Q: The target is the DUF1488 domain-containing protein from Paraburkholderia aspalathi.

Target sequence: MEIVFPTPDAVSFEDGHAVFDAIVDGEPVNCLITEGALSAAALVDHIIPRKEAFSIGRSSIFEAVTRILKASPGVPVVLTWADLTMASVSAS

Starting nanobody, numbered sequentially along the chain: QVQLVESGGGVVQAGGSLRLSCAASGSDISKDRAAWYRQAPGNVRRLVAAISADGRTTNYEDSVRGRFTISRDNAENTVSLQMNSLKPEDTAIYYCNVIDINSDYRRLYSSWGQGTQVTVSS

Structure prediction before any mutation:
């Protein structure tokens, strides 16, 4: 599976969340990163600008999205606070 | 289930303009994020422009910024892309996309149109 993540200018920040597309084997898969996930990835306990939070948490966000896409290829992704702080309960 | 139909594509000379329209049916898209993507021959489908549900936030690919304008008409359940100062590099199939973001964020519902061809000749 080949996954290509966007450059920073291809990430949009809308209604408190970040939206971008991961290119999975040449096809776009919509990804939404909730405001809570942005805060968790940036390791902050207060509100900061979404673009800044994404920049700080970029590798954590992309790593988590990668795990989800490997488990559910081609399915649009929602990344939540729980996905980053609690790790999905594996094998549940 | 929302169905999306793109229209307004065609052949135009460089420097010309086209207006693409995406008509949604089967469901109201006024709460959805909407976007236009394009796929040039031999390339992956890439975001061109996006607009938030309330129409207040827009985002554009750098190569189209200042030339293309995304807009929405929630009363008509449509999304449009005004394309000005067209270049041969804009030649692609253009796709409409909406994302239904439910309030609990448990999953995204994503819908795509079938695409409309835009060809810009030099």
């Amino acid at each position: 599976m080949e996954i290509v993540f966007p450059t920073p200018d291809a990430v949009s920040f809308e209604d408190g969340h970040a939206v971008f597309d991961a290119i999975v084997d040449g096809e776009p898969v919509n990804c939404l990163i909730t405001e809570g996930a942005l805060s968790a990835a940036a390791l902050v306990d207060h509100i900061i600008p979404r673009k800044e939070a994404f920049s700080i948490g970029r590798s954590s966000i992309f790593e988590a999205v990668t795990r989800i896409l490997k488990a559910s290829p081609g399915v649009p992704v929602v990344l939540t606070w729980a996905d980053l702080t609690m790790a999905s309960v594996s094998a549940s | 289930q929302v169905q999306l139909v793109e229209s307004g594509g065609g052949v135009v000379q460089a420097g010309g303009s086209l207006r693409l329209s995406c008509a949604a049916s089967g469901s109201d898209i006024s709460k959805d994020r909407a976007a236009w993507y394009r796929q040039a021959p031999g390339n992956v489908r890439r975001l061109v422009a996006a607009i938030s549900a309330d129409g207040r936030t827009t985002n554009y690919e750098d190569s189209v910024r200042g030339r293309f304008t995304i807009s929405r008409d929630n009363a008509e359940n449509t999304v449009s892309l005004q394309m000005n100062s067209l270049k041969p590099e804009d030649t692609a199939i253009y796709y409409c996309n909406v994302i239904d973001i439910n309030s609990d964020y448990r999953r995204l519902y994503s819908s795509w149109g079938q695409g409309t061809q835009v060809t810009v000749s030099s």

A: All structures and binding changes here are computed predictions, not measurements.

Q: What does mutating the nanobody's aspartate 54 to serine, in CDR2, do?

A: Predicted affinity rises sharply. Asp54 sits close to Asp15 in a target loop, pairing two negative charges. Serine removes that likely repulsion and hydrogen-bonds to Asp15, while the binder's Ala53 gains a backbone hydrogen bond to the same residue. This variant becomes the working design.

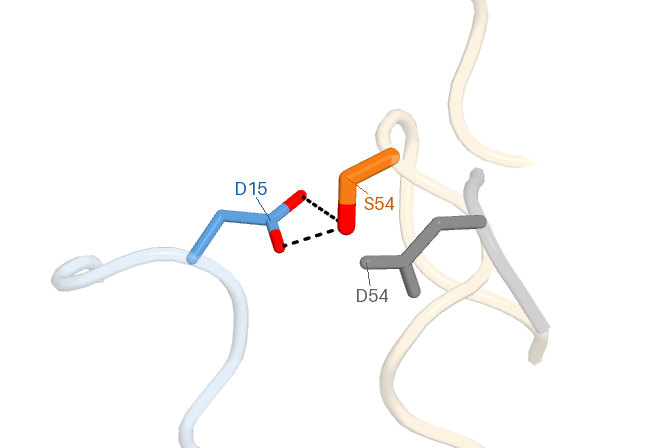
Aspartate 54 to serine beside Asp15, with the old side chain gray, the new one orange and the target blue. These views use one predicted model apiece and draw its polar contacts as dashes; the description keeps to bonds found in a majority of the models.

Q: What about arginine 106 to histidine with leucine 108 to serine, both in CDR3?

A: Predicted binding is much weaker, and no reliable pose emerges. Arg106 only grazes the target's Val78, whereas Leu108 rests on its hydrophobic patch of Leu32, Pro76, Val77 and Val78. A small polar serine probably cannot cover that patch, though the two mutations are not separated here.

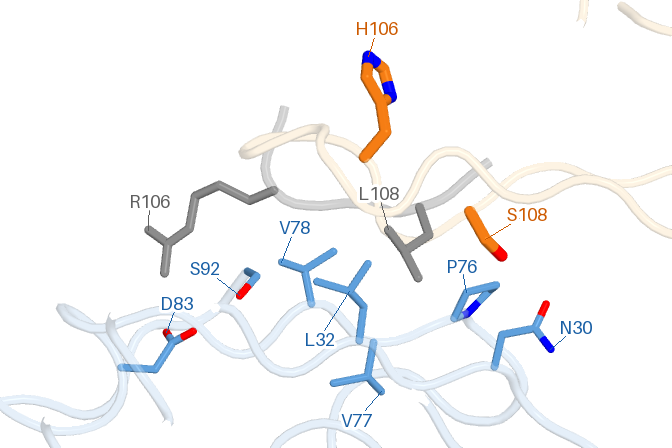
Leucine 108 to serine and arginine 106 to histidine, overlaid on the earlier pose near target Leu32, Pro76, Val77 and Val78.

Q: And asparagine 97 to phenylalanine, also in CDR3, with leucine 108 to isoleucine?

A: The modelled interface deteriorates badly. Phe97 lies against the target's Asn30, which Asn97 only brushes, but Ile108 keeps just Val78 from the patch. The binder's Ile99 shifts from Asn30 to Pro76, and its framework Tyr37 loses a hydrogen bond to Asn30. Either mutation could drive this rearrangement.

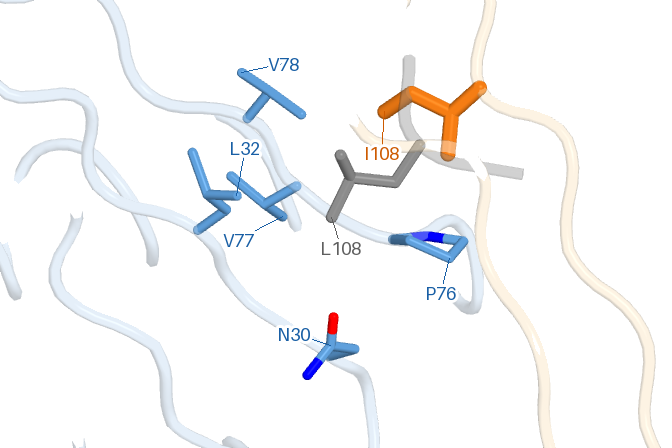
Leucine 108 to isoleucine, with target Asn30, Leu32, Pro76, Val77 and Val78.

Q: How does arginine 33 to tryptophan, in CDR1, fare?

A: It scores far below the working design, with no dependable placement on the target. Arg33 forms a salt bridge with the target's Glu14 and lies against Val19. Tryptophan brings bulk without the positive charge, so losing that ion pair is a plausible cause.

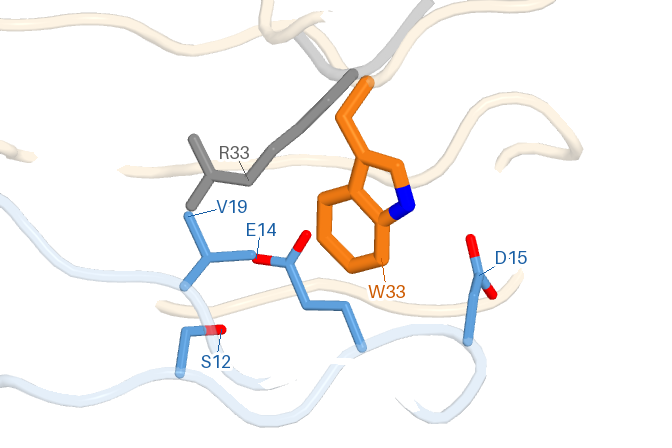
Arginine 33 to tryptophan, overlaid on the earlier pose near target Glu14 and Val19.

Q: What happens with leucine 108 to methionine?

A: Predicted affinity falls steeply. Methionine still reaches the target's Pro76, Val77 and Val78, but trades Leu32 for the polar Asn30. Both side chains are hydrophobic, which suggests that leucine's particular branched shape matters here.

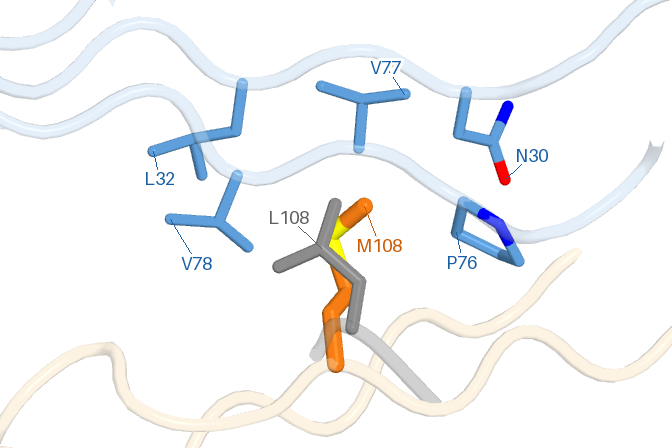
Leucine 108 to methionine, with target Asn30, Leu32, Pro76, Val77 and Val78.

Q: Suppose we mutate serine 54 back to aspartate, along with aspartate 100 to serine in CDR3?

A: Predicted binding is greatly reduced, and the pose becomes uncertain. Asp100 has no lasting contact with the target. The reversal at 54 is the likelier cause, since it replaces a hydrogen-bond partner for the target's Asp15 with a like charge.

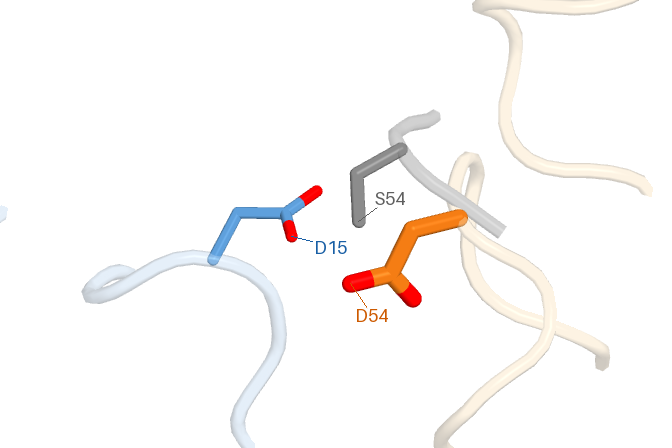
Serine 54 to aspartate, with target Asp15.

Q: What of arginine 33 to threonine, paired with asparagine 59 to glutamine in CDR2?

A: This variant scores far below the working design and has no trustworthy pose. Threonine is short and neutral, so it cannot reproduce the salt bridge to the target's Glu14. Asn59 only skims the target's Ser12, but its share of the loss is unknown.

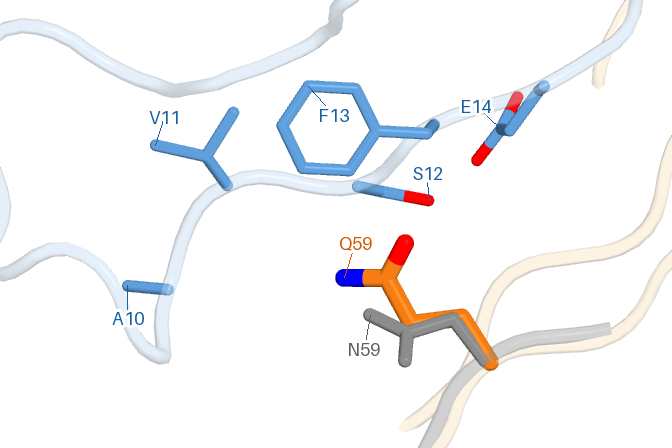
Asparagine 59 to glutamine, overlaid on the earlier pose near target Ser12, Phe13 and Glu14.

Q: How about serine 52 to asparagine, in CDR2?

A: Predicted binding is far weaker, with no clear binding position. Ser52 sits against the target's Glu14, right beside the binder residues that hold Asp15. There may be no room for a larger side chain.

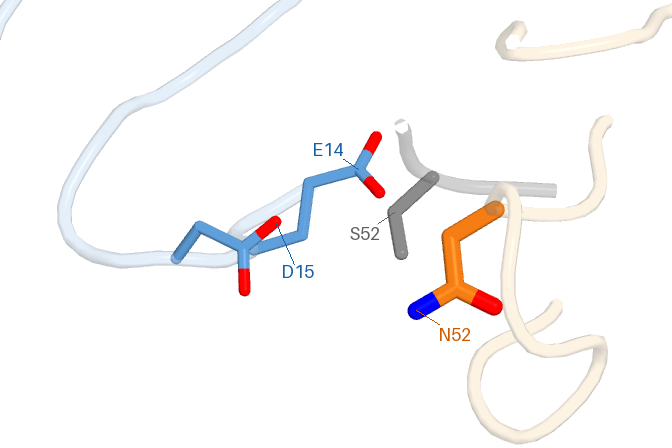
Serine 52 to asparagine, with target Glu14 and Asp15.

Q: And serine 52 to lysine together with its neighbour, alanine 53 to aspartate?

A: Predicted affinity drops heavily, and the complex cannot be placed reliably. Lysine complements the charge of the target's Glu14, but may be too long for serine's spot. Aspartate adds negative charge where Ala53 makes its backbone hydrogen bond to the target's Asp15. Both could contribute.

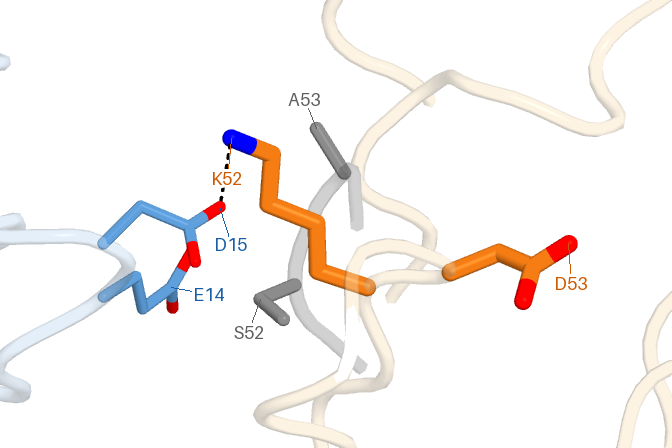
Serine 52 to lysine and alanine 53 to aspartate, with target Glu14 and Asp15.

Q: What does leucine 108 to phenylalanine give?

A: The modelled interface deteriorates severely, leaving no convincing pose. A rigid aromatic ring presumably fits poorly where leucine nestles among the target's Leu32, Pro76, Val77 and Val78. As with methionine, being hydrophobic seems insufficient.

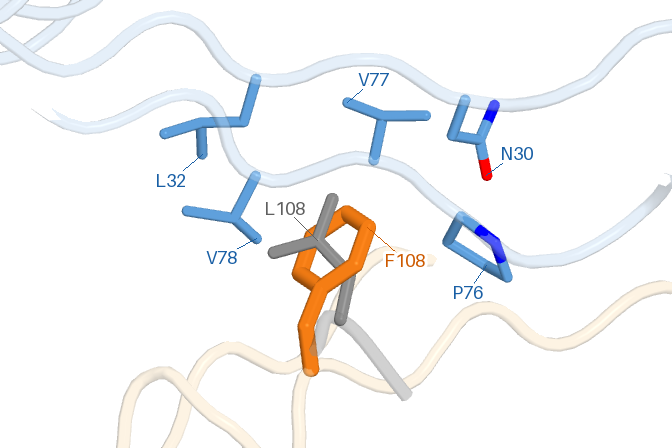
Leucine 108 to phenylalanine, with target Asn30, Leu32, Pro76, Val77 and Val78.

Q: What about asparagine 97 to leucine?

A: Predicted binding is sharply reduced, and the nanobody's placement is unresolved. Asn97 only brushes the target's Asn30, so the contacts do not explain a loss this large. A nonpolar group may be unwelcome beside that amide.

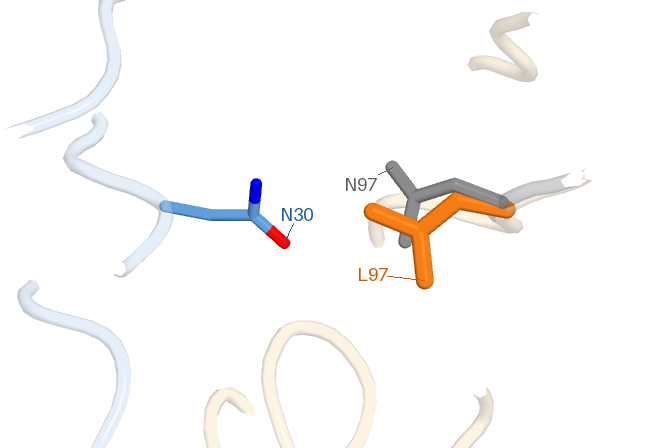
Asparagine 97 to leucine, overlaid on the earlier pose near target Asn30.

Q: And isoleucine 99 to leucine, in CDR3?

A: Predicted binding is stronger. Both residues lie against the target's Asn30, and the binder's Leu108 even loses its contact with Val77, so the contacts offer no clear explanation. Moving the branch away from the backbone may ease the local fit. Leu99 joins the working design.

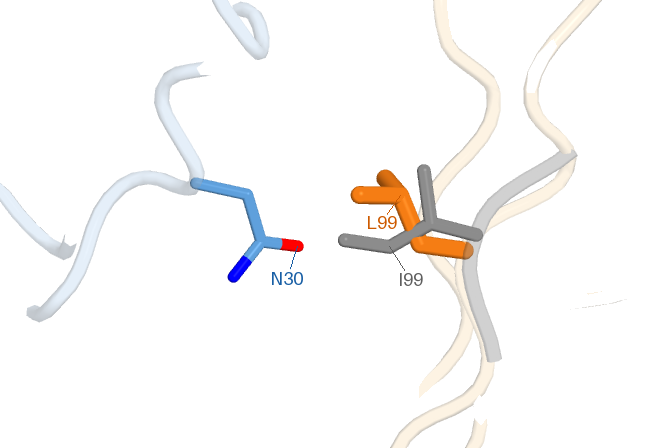
Isoleucine 99 to leucine, with target Asn30.

Q: How does asparagine 97 to glutamine do, combined with serine 103 to leucine in CDR3?

A: The modelled interface improves. Glutamine keeps the amide, reaches one carbon further and hydrogen-bonds to the target's Asn30. Ser103 has no persistent contact, while Leu103 lightly touches the target's His17, Leu32, Thr34 and Val78.

Elsewhere on the binder, Arg106 settles against Thr80 and Leu108 against Asn30, while Ser110 loses its hydrogen bond to Asn30 and Trp112 leaves Pro28. Neither mutation can be credited alone, and both are carried forward.

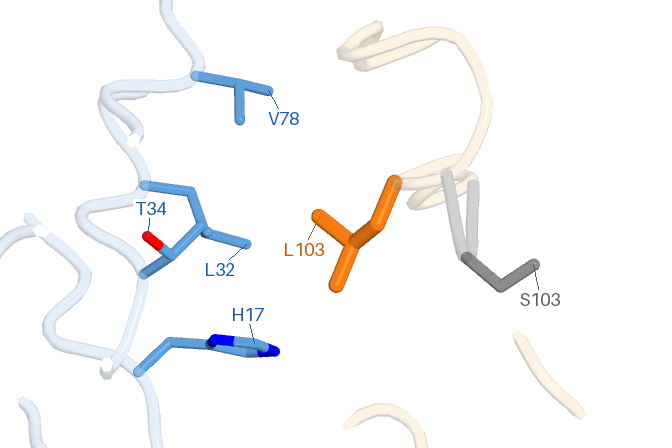
Serine 103 to leucine, with target His17, Leu32, Thr34 and Val78.

Q: What happens with arginine 33 to lysine?

A: Predicted affinity falls a long way, and no pose is well supported. Lysine keeps the positive charge, so charge alone apparently cannot replace Arg33. Arginine's longer reach and flat guanidinium group probably suit the salt bridge with the target's Glu14.

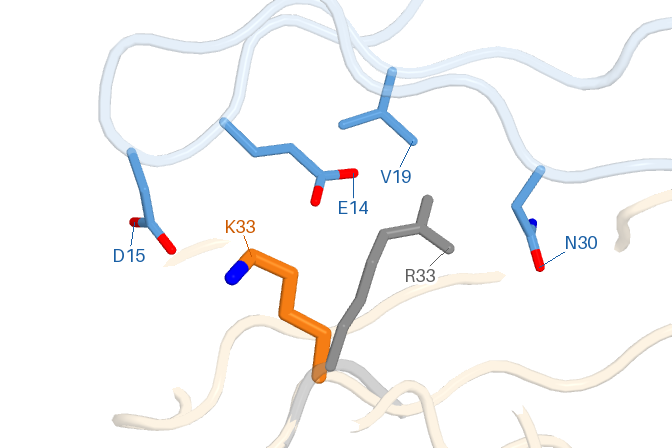
Arginine 33 to lysine, overlaid on the earlier pose near target Glu14, Asp15 and Val19.

Q: And serine 54 to aspartate on its own?

A: Predicted binding is much weaker. Position 54 loses its hydrogen bonds to the target's Asp15 and makes no stable contact, and the binder's Ser52 comes off Glu14. This fits repulsion pushing CDR2 away from the acidic pair.

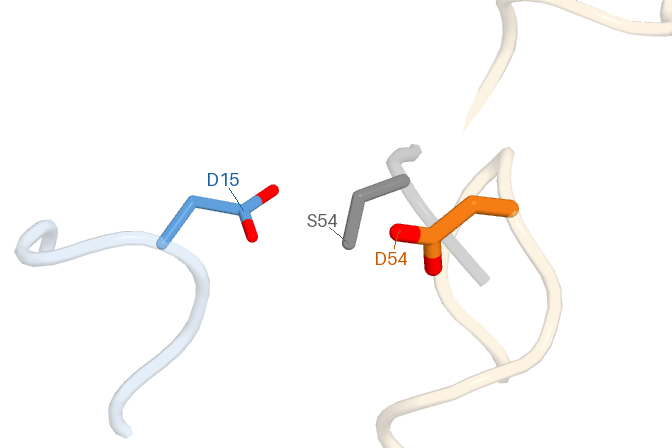
Serine 54 to aspartate, with target Asp15.

Q: What about arginine 107 to threonine with serine 110 to asparagine, both in CDR3?

A: Predicted binding is essentially unchanged. Position 107 only grazes the target's Val78 with either residue. Asn110 hydrogen-bonds to the target's Asn30, which Ser110 now merely brushes, yet the pair brings no net gain. The working design stays as it is.

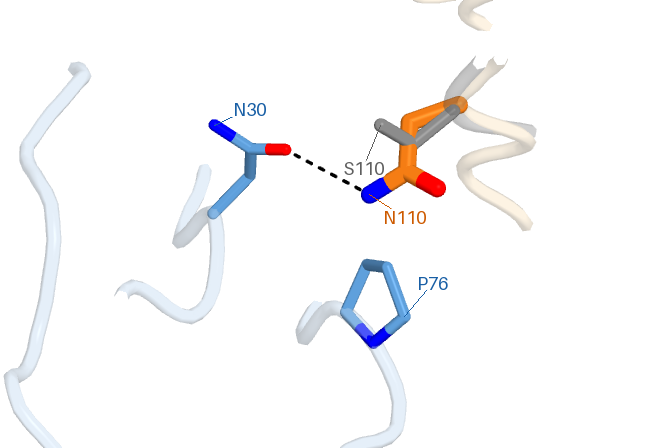
Serine 110 to asparagine, with target Asn30 and Pro76.

Q: How does serine 54 to tryptophan fare?

A: It scores far below the working design. Tryptophan makes no lasting target contact, the hydrogen bonds from position 54 to Asp15 disappear, and the binder's Ser52 again leaves Glu14. Avoiding negative charge seems to be only part of the requirement, with small size and a hydroxyl probably mattering too.

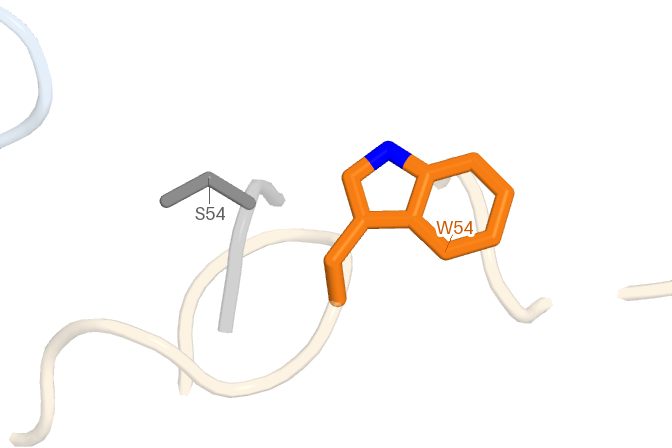
Serine 54 to tryptophan, with the old binder overlaid on the new pose and no target residue near enough to draw.

Q: And aspartate 100 to serine with arginine 106 to histidine?

A: Predicted affinity holds about level, and the pair is not kept. Position 100 stays clear of the target, while His106 keeps arginine's contact with Thr80 and adds Val78. Although the background differs, this tolerance suggests that the earlier losses involving these mutations came from their partners at 54 and 108.

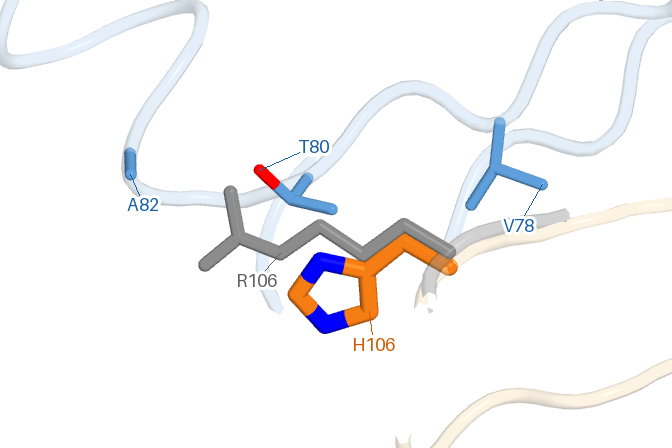
Arginine 106 to histidine, with target Val78, Thr80 and Ala82.

Q: Which design comes out best overall?

A: The working design with aspartate 54 to serine, asparagine 97 to glutamine, isoleucine 99 to leucine and serine 103 to leucine. Its predicted binding is far stronger than the starting nanobody's, and its interface is modelled with confidence.

Final sequence: QVQLVESGGGVVQAGGSLRLSCAASGSDISKDRAAWYRQAPGNVRRLVAAISASGRTTNYEDSVRGRFTISRDNAENTVSLQMNSLKPEDTAIYYCQVLDINLDYRRLYSSWGQGTQVTVSS

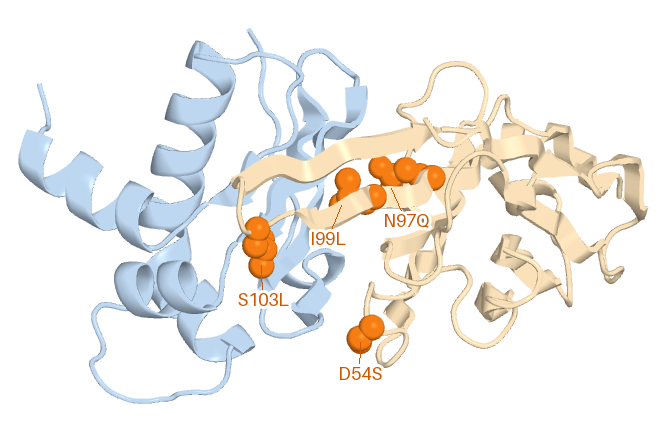
The final complex, with the target pale blue, the binder pale orange and the side chains that differ from the start as orange spheres.

Q: What does this target want from a binder?

A: At the target's acidic Glu14 and Asp15, the predictions favor arginine at binder position 33 for the salt bridge, and small, uncharged residues in CDR2: Ser52, Ala53 and Ser54. They disfavor even lysine at 33, larger side chains at 52, and negative charge or bulk at 54.

On the target's patch around Leu32, Pro76 and Val78, they favor leucine specifically at 108, over both methionine and phenylalanine. Around its Asn30, they favor leucine at 99 and an amide rather than a hydrophobe at 97, where glutamine is supported only together with Leu103.

Binder positions 100, 106, 107 and 110 appear more forgiving. Framework Tyr37, Val44 and Arg45 also carry the modelled interface, with Tyr37 hydrogen-bonding to the target's Asp21 and Asn30 and Arg45 forming a salt bridge to Glu27, but no variant tests them. Overall, the predictions favor closely fitting side chains and keeping negative charge away from the target's Asp15.